Student: How does a binder grip a helical surface where greasy side chains sit among glutamates and other polar groups? That is the problem at this site on HndA, a subunit of a bacterial NADP-reducing hydrogenase.

The target sequence is: MSQSNVKKYLEICGNTKEASIPILQSIQEEYGYLPLDVLDQVCEESEITKSHLYGVATFYAQFKLTPKGRNAIKVCKGTACHVKGADITIVAMKDQLGIDIDQTTEDGAFSMETVACLGCCSLAPVIMINEDVFGGFSSAKVRGTLKKYGKE

The starting nanobody is: QVQLVESGGGSVQAGGSLRLSCAASGYTESILNMAWFRQAPGKGDERVAVIIIKYGTTNYADSVKGRFTISQDNAKNTVYLQMNSLKPEDTALYYCASLTLSESGDLEINWGQGTQVTVSS

Structure prediction before any mutation:
Amino acid sequence: MSQSNVKKYLEICGNTKEASIPILQSIQEEYGYLPLDVLDQVCEESEITKSHLYGVATFYAQFKLTPKGRNAIKVCKGTACHVKGADITIVAMKDQLGIDIDQTTEDGAFSMETVACLGCCSLAPVIMINEDVFGGFSSAKVRGTLKKYGKE
Amino acid sequence: QVQLVESGGGSVQAGGSLRLSCAASGYTESILNMAWFRQAPGKGDERVAVIIIKYGTTNYADSVKGRFTISQDNAKNTVYLQMNSLKPEDTALYYCASLTLSESGDLEINWGQGTQVTVSS
Repeated sequence: MSQSNVKKYLEICGNTKEASIPILQSIQEEYGYLPLDVLDQVCEESEITKSHLYGVATFYAQFKLTPKGRNAIKVCKGTACHVKGADITIVAMKDQLGIDIDQTTEDGAFSMETVACLGCCSLAPVIMINEDVFGGFSSAKVRGTLKKYGKE
Repeated sequence: QVQLVESGGGSVQAGGSLRLSCAASGYTESILNMAWFRQAPGKGDERVAVIIIKYGTTNYADSVKGRFTISQDNAKNTVYLQMNSLKPEDTALYYCASLTLSESGDLEINWGQGTQVTVSS
């Protein structure tokens, strides 16, 4: 199945290095990230070399080489959250999870990303996990809150 | 299912311009990319241009780069091909294609029937 999908990307987008960005964008829309095995198949079935395709995939910030975690953490970088100590809470979450922003834990349970505003500035500092909003969020609450999601 | 209908073809003198339209209908939310292809008499198919709907990213064949522009109107589920500085070599059946992602996760290519462009010297 993945072999026929790669041929469809190549047929529509092109099979030379000039088509690298359209191909990668199409793959990311299908999978949510860029699976390395799919990128390798693109190179096997096209004129695009691995050095070129991986170079494009790693150069542009829009491309994600790791899958989104089962629980997506959105951290507000709005001014109200910054003033109320969101930076300390973000550091605690990075430490607890062992990942940085735009990364996913090794077990796939969590990923972290930043957003400009979650629309809940009166509750700052605010994070969101999936659809759940947590206001007044502090470093002390990090382990307990993340534990609620990690069972799966 | 996605269905594609092309329009805007016709005859024009060399150096002239035409604008082709490709209207998409059906399950248009599933469309990832749209592309224009052409088939000249006695030749194989040539990919002319592609647009990635979400990002607006485009790519063009070398033979048309600088003369043709692909664009989109998402409110009308339509892509356009603006063809300027037309040459007799651009004479072909022009047809559009869509790359769609089904609800089951399968990719599918849908093809239009095409519209004829004839460029006379």

Tutor: It has to cover the nonpolar parts while giving nearby polar groups partners or access to water. All structures and binding effects here come from computation, not measurement. Numbering is sequential along each chain, with no antibody scheme.

Student: Each variant is compared with the incumbent, the best design so far. What about Y55D in the nanobody's CDR2, with G105Y in CDR3?

Tutor: The pair is predicted to be strongly deleterious. Tyr55 lies against target Gln25 and Glu29 and hydrogen-bonds to the latter, while Gly105 only grazes target Asn5 and Glu30. The variant has no reliable pose. Aspartate could repel Glu29, or the new tyrosine could crowd its neighbours.

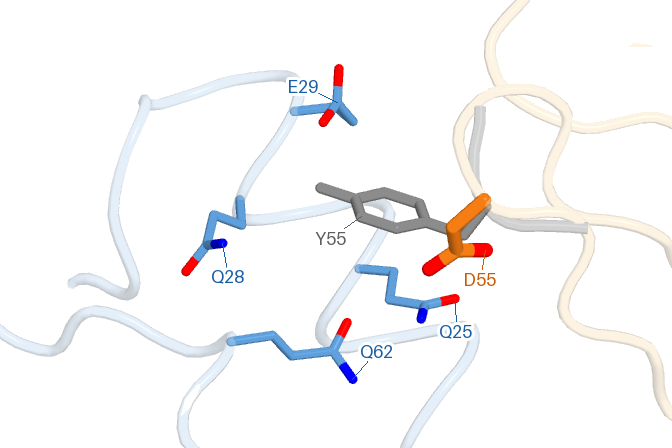
Y55D overlaid on the incumbent's pose near target Gln25 and Glu29, with the old side chain gray, the new one orange and target residues blue. Dashes in these pictures mark polar contacts in a single prediction; some don't hold up in repeat predictions, and the text doesn't count them.

Student: And N33D, in CDR1?

Tutor: That is predicted to be harmful. Asn33 hydrogen-bonds to target Ser26, but with aspartate the complex cannot be placed confidently. The shapes are similar, so I suspect the cost of bringing a negative charge into an acidic site.

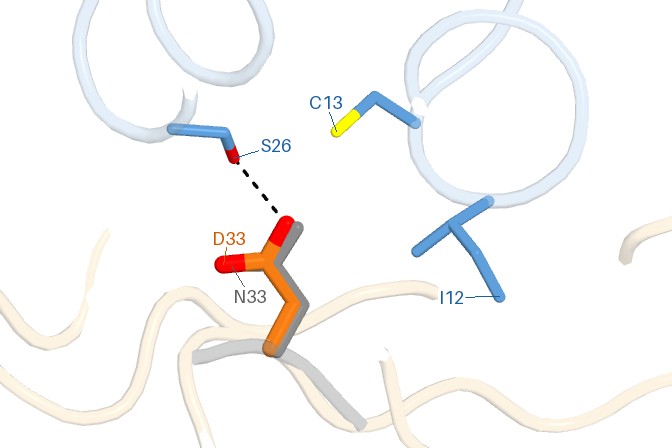
N33D with target Ile12, Cys13 and Ser26.

Student: What of Y55S together with L107Q in CDR3?

Tutor: The prediction is very harmful. Leu107 rests on target Asn5, Tyr9 and Glu30, and its backbone hydrogen-bonds to Lys8. Glutamine makes that side chain polar, while serine removes the ring covering Gln25 and Glu29. The new pose is uncertain, and either swap could be responsible.

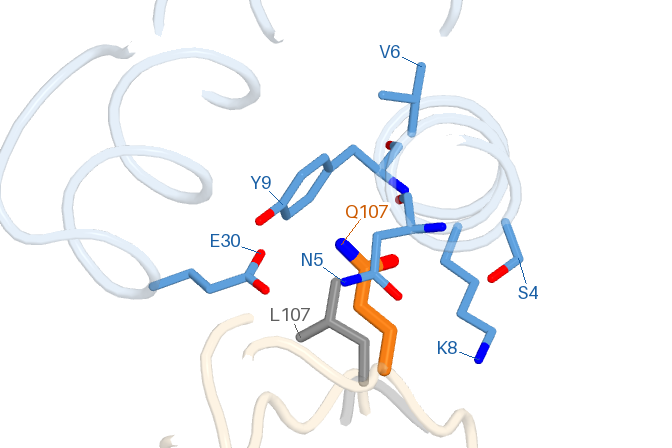
L107Q overlaid on the incumbent's pose near target Asn5, Lys8, Tyr9 and Glu30.

Student: How does T57S in CDR2 fare?

Tutor: It is predicted to be severely deleterious. Thr57 touches target Pro22 and Gln25 and hydrogen-bonds to the glutamine. Serine keeps a hydroxyl, yet gives no dependable pose. The missing methyl may supply packing and help orient that hydroxyl.

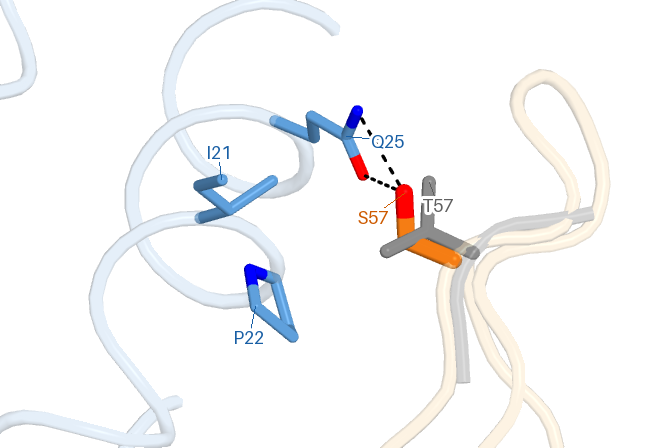
T57S with target Ile21, Pro22 and Gln25.

Student: Suppose we take L107W.

Tutor: A strongly harmful effect is predicted. Tryptophan offers more nonpolar surface, but leucine's contacts around target Tyr9 give way to an unresolved pose. The broad, rigid ring may not fit there.

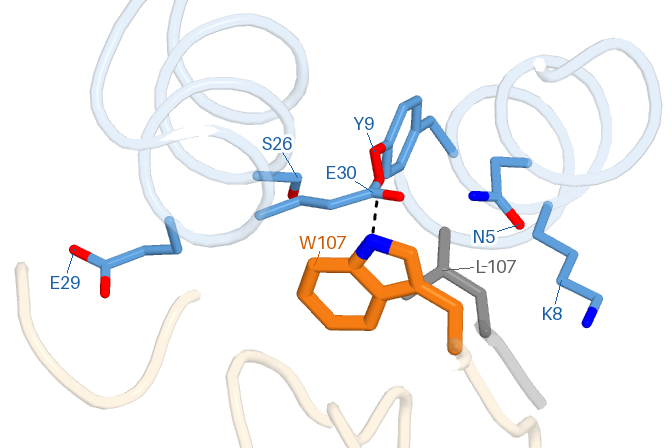
L107W with target Asn5, Lys8, Tyr9 and Glu30.

Student: What about V50W in CDR2, plus G105K?

Tutor: Together they are predicted to be highly deleterious. Val50 nestles against target Ile12 and Cys13, where tryptophan could be too bulky. Replacing Gly105 might also strain CDR3. With paired swaps and no trustworthy pose, I cannot separate those explanations.

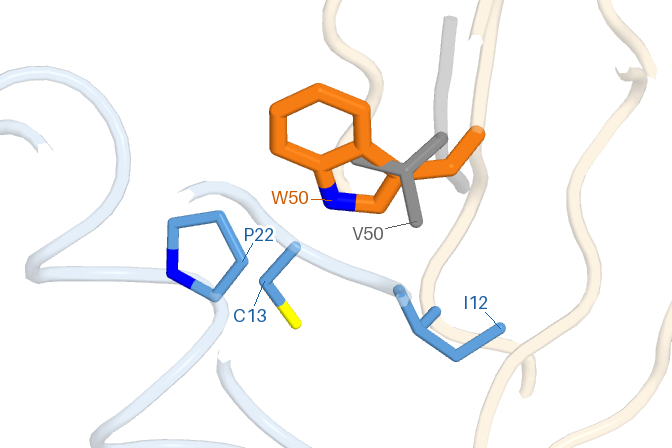
V50W with target Ile12, Cys13 and Pro22.

Student: And Y55K alone?

Tutor: It is predicted to be very harmful. Lysine could in principle pair with target Glu29, but no convincing pose emerges. Since aspartate and serine also appear in poorer variants, I infer that tyrosine's flat ring and hydroxyl matter more here than charge.

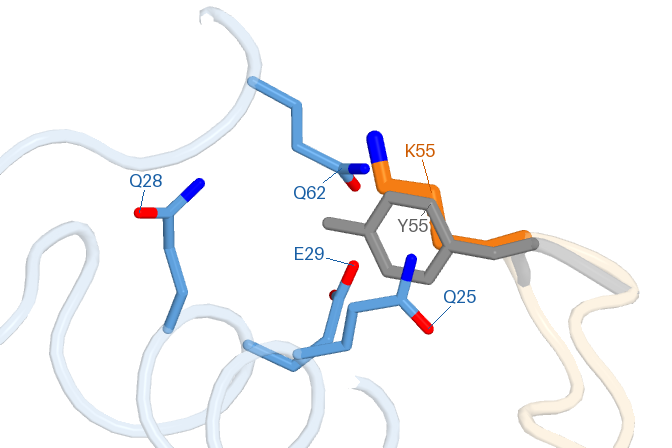
Y55K with target Gln25, Gln28 and Glu29.

Student: What does A97Y do, at the base of CDR3?

Tutor: The swap is predicted to be strongly deleterious. Ala97 just brushes target Ile12, and tyrosine leaves the binding geometry in doubt. A light contact need not mean spare room, since binder Phe37, Leu99 and Ile109 already surround that isoleucine.

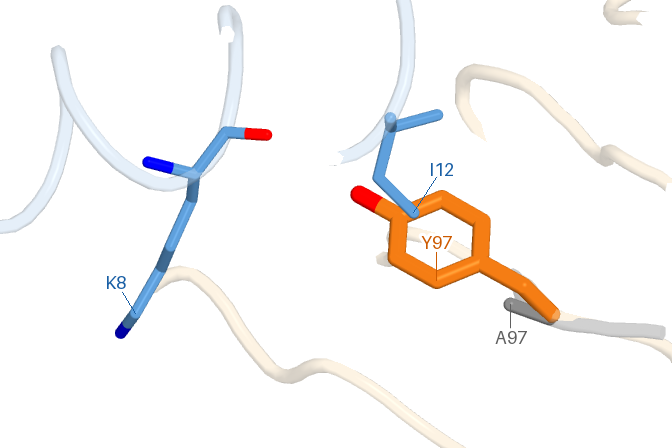
A97Y overlaid on the incumbent's pose near target Lys8 and Ile12.

Student: How about L107M?

Tutor: Methionine is predicted to be harmful, though less so than tryptophan. Again the pose is too uncertain to show new contacts. Its flexible chain is close to leucine in size, but may sit less snugly against target Asn5 and Tyr9.

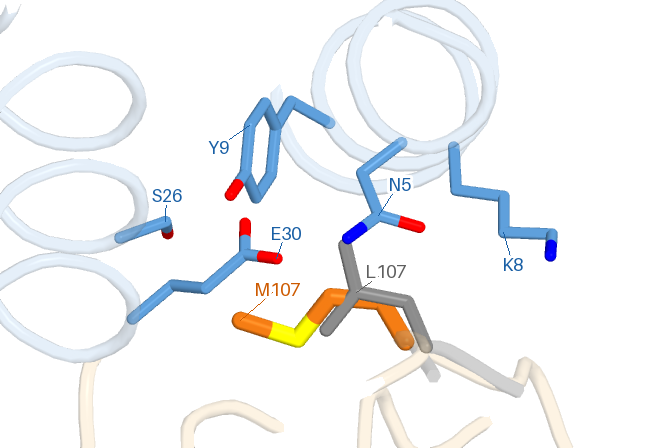
L107M with target Asn5, Lys8, Tyr9 and Glu30.

Student: Take S30G in CDR1 with T100S in CDR3.

Tutor: This pair is predicted to be beneficial, and the variant becomes the incumbent. Neither position steadily touches the target, before or after. Elsewhere, binder Leu107 gains packing on target Lys8 and loses it on Glu30. The loops may settle differently, but the contacts explain little, and neither swap can take the credit alone.

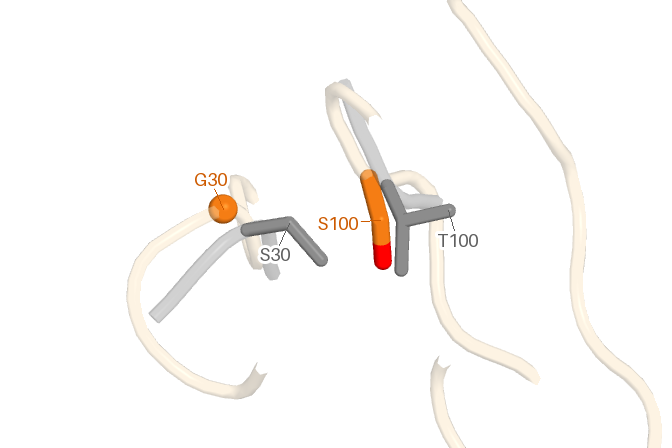
S30G and T100S, with no target residue close enough to draw.

Student: On that background, what about K54Y and Y55D in CDR2?

Tutor: They are predicted to be severely harmful. Lys54 packs against target Glu29 and forms a salt bridge with it, alongside Tyr55's hydrogen bond. The swaps remove both partners and introduce a like charge, which plausibly explains why no firm pose remains.

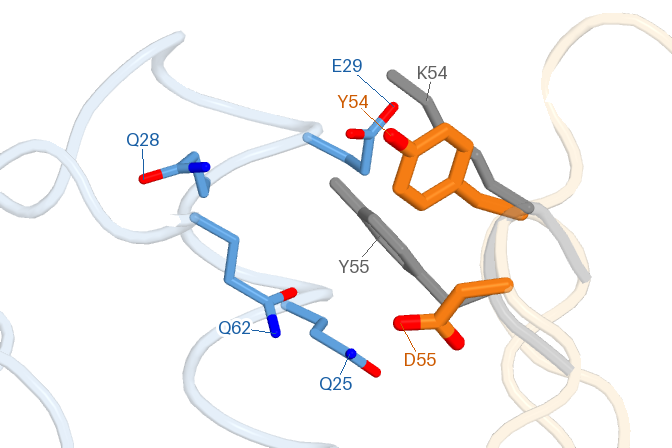
K54Y and Y55D overlaid on the incumbent's pose near target Gln25, Gln28 and Glu29.

Student: And L107F?

Tutor: Phenylalanine is predicted to be highly deleterious. The incumbent's leucine lies on target Asn5, Lys8 and Tyr9, whereas the ring yields no credible pose. Taken with tryptophan and methionine, this suggests a preference for a compact, branched shape beyond mere greasiness.

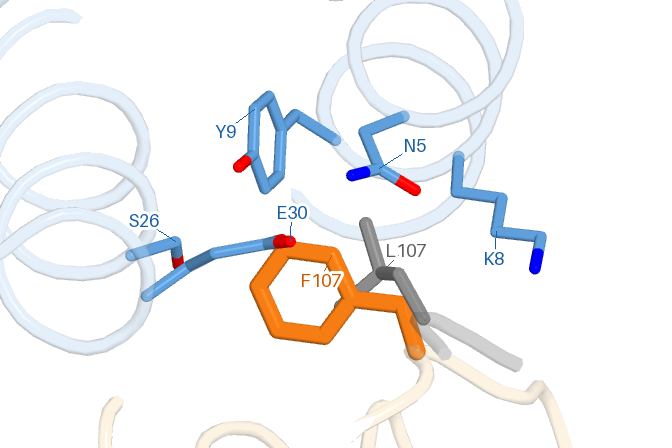
L107F with target Asn5, Lys8, Tyr9 and Glu30.

Student: What happens with N33A?

Tutor: It is predicted to be helpful, so it joins S30G and T100S in the incumbent. The hydrogen bond to target Ser26 disappears, and alanine only skims Ser26 and Ile12. Perhaps that bond never repays the cost of stripping water from asparagine. Charged aspartate would pay more still, which fits its result.

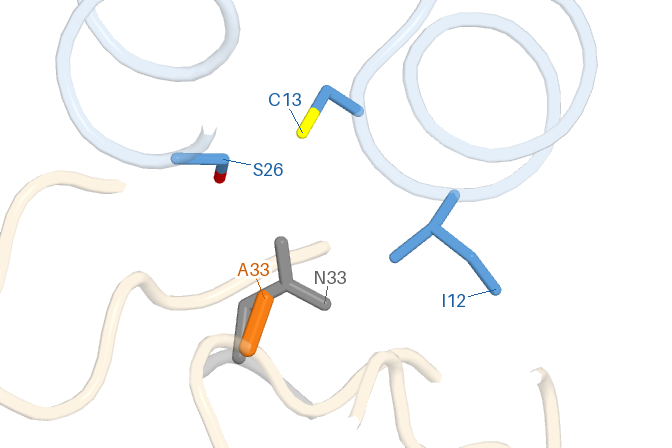
N33A with target Ile12, Cys13 and Ser26.

Student: And L32I, next door in CDR1?

Tutor: The prediction is beneficial, and this swap is carried forward too. Leucine hardly reaches target Ser26 and Glu29, while isoleucine packs against both. Binder Lys54 loses its packing on Glu29 but keeps the salt bridge. Branching nearer the backbone seems to suit this stretch of helix.

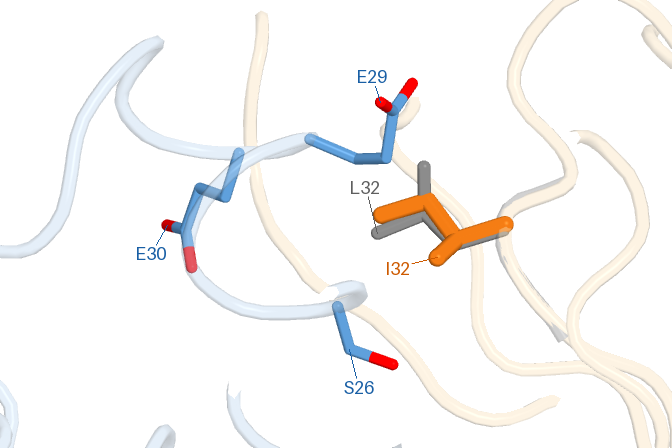
L32I with target Ser26, Glu29 and Glu30.

Student: What about L99K in CDR3?

Tutor: It is predicted to be very harmful. Leu99 presses against target Lys8, Tyr9 and Ile12, and the variant has no well-defined pose. Lysine probably puts a charge into a nonpolar patch, close to another positive charge.

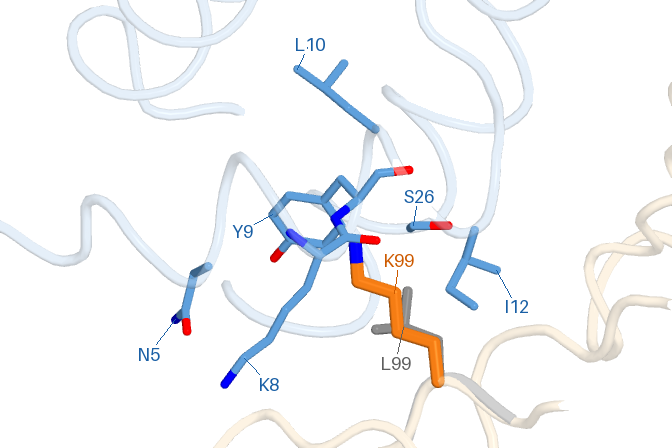
L99K overlaid on the incumbent's pose near target Lys8, Tyr9 and Ile12.

Student: Which design comes out best overall?

Tutor: The one carrying S30G, L32I, N33A and T100S. It is predicted to be far better than the start, with moderate confidence in the interface.

Its sequence is: QVQLVESGGGSVQAGGSLRLSCAASGYTEGIIAMAWFRQAPGKGDERVAVIIIKYGTTNYADSVKGRFTISQDNAKNTVYLQMNSLKPEDTALYYCASLSLSESGDLEINWGQGTQVTVSS

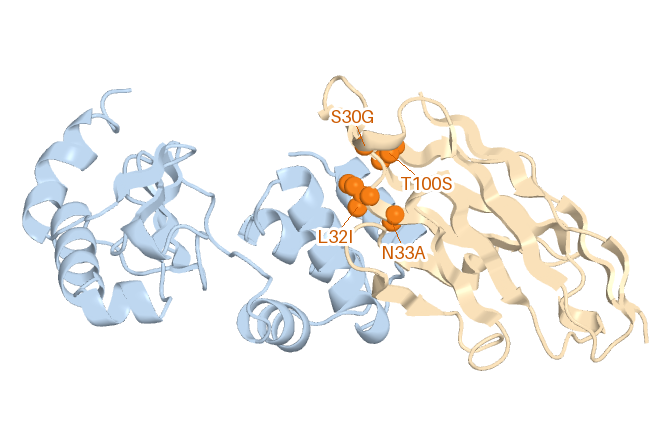
The final complex, with the target pale blue, the binder pale orange and side chains that differ from the start as orange spheres.

Student: So what does this target want from a binder?

Tutor: The predictions favor close-fitting nonpolar cover for target Tyr9, Ile12 and Cys13, shared among binder Phe37, Val50, Leu99, Leu107 and Ile109. Binder Arg47 and Asn59 add hydrogen bonds to the target backbone nearby, though no swap tests them.

Around target Pro22, Gln25 and Glu29, they favor side chains that combine shape with polar pairing: Thr57's methyl and hydroxyl, Tyr55's ring and hydroxyl, and probably Lys54's positive charge. Near target Ser26, they prefer branched Ile32 and small, nonpolar Ala33 on the binder.

They disfavor charge at binder positions 33, 55 and 99, rings at 97 and 107, methionine at 107, and trimming Thr57 to serine. Bulk at 50 or 105 is also suspect, but appears only in paired swaps.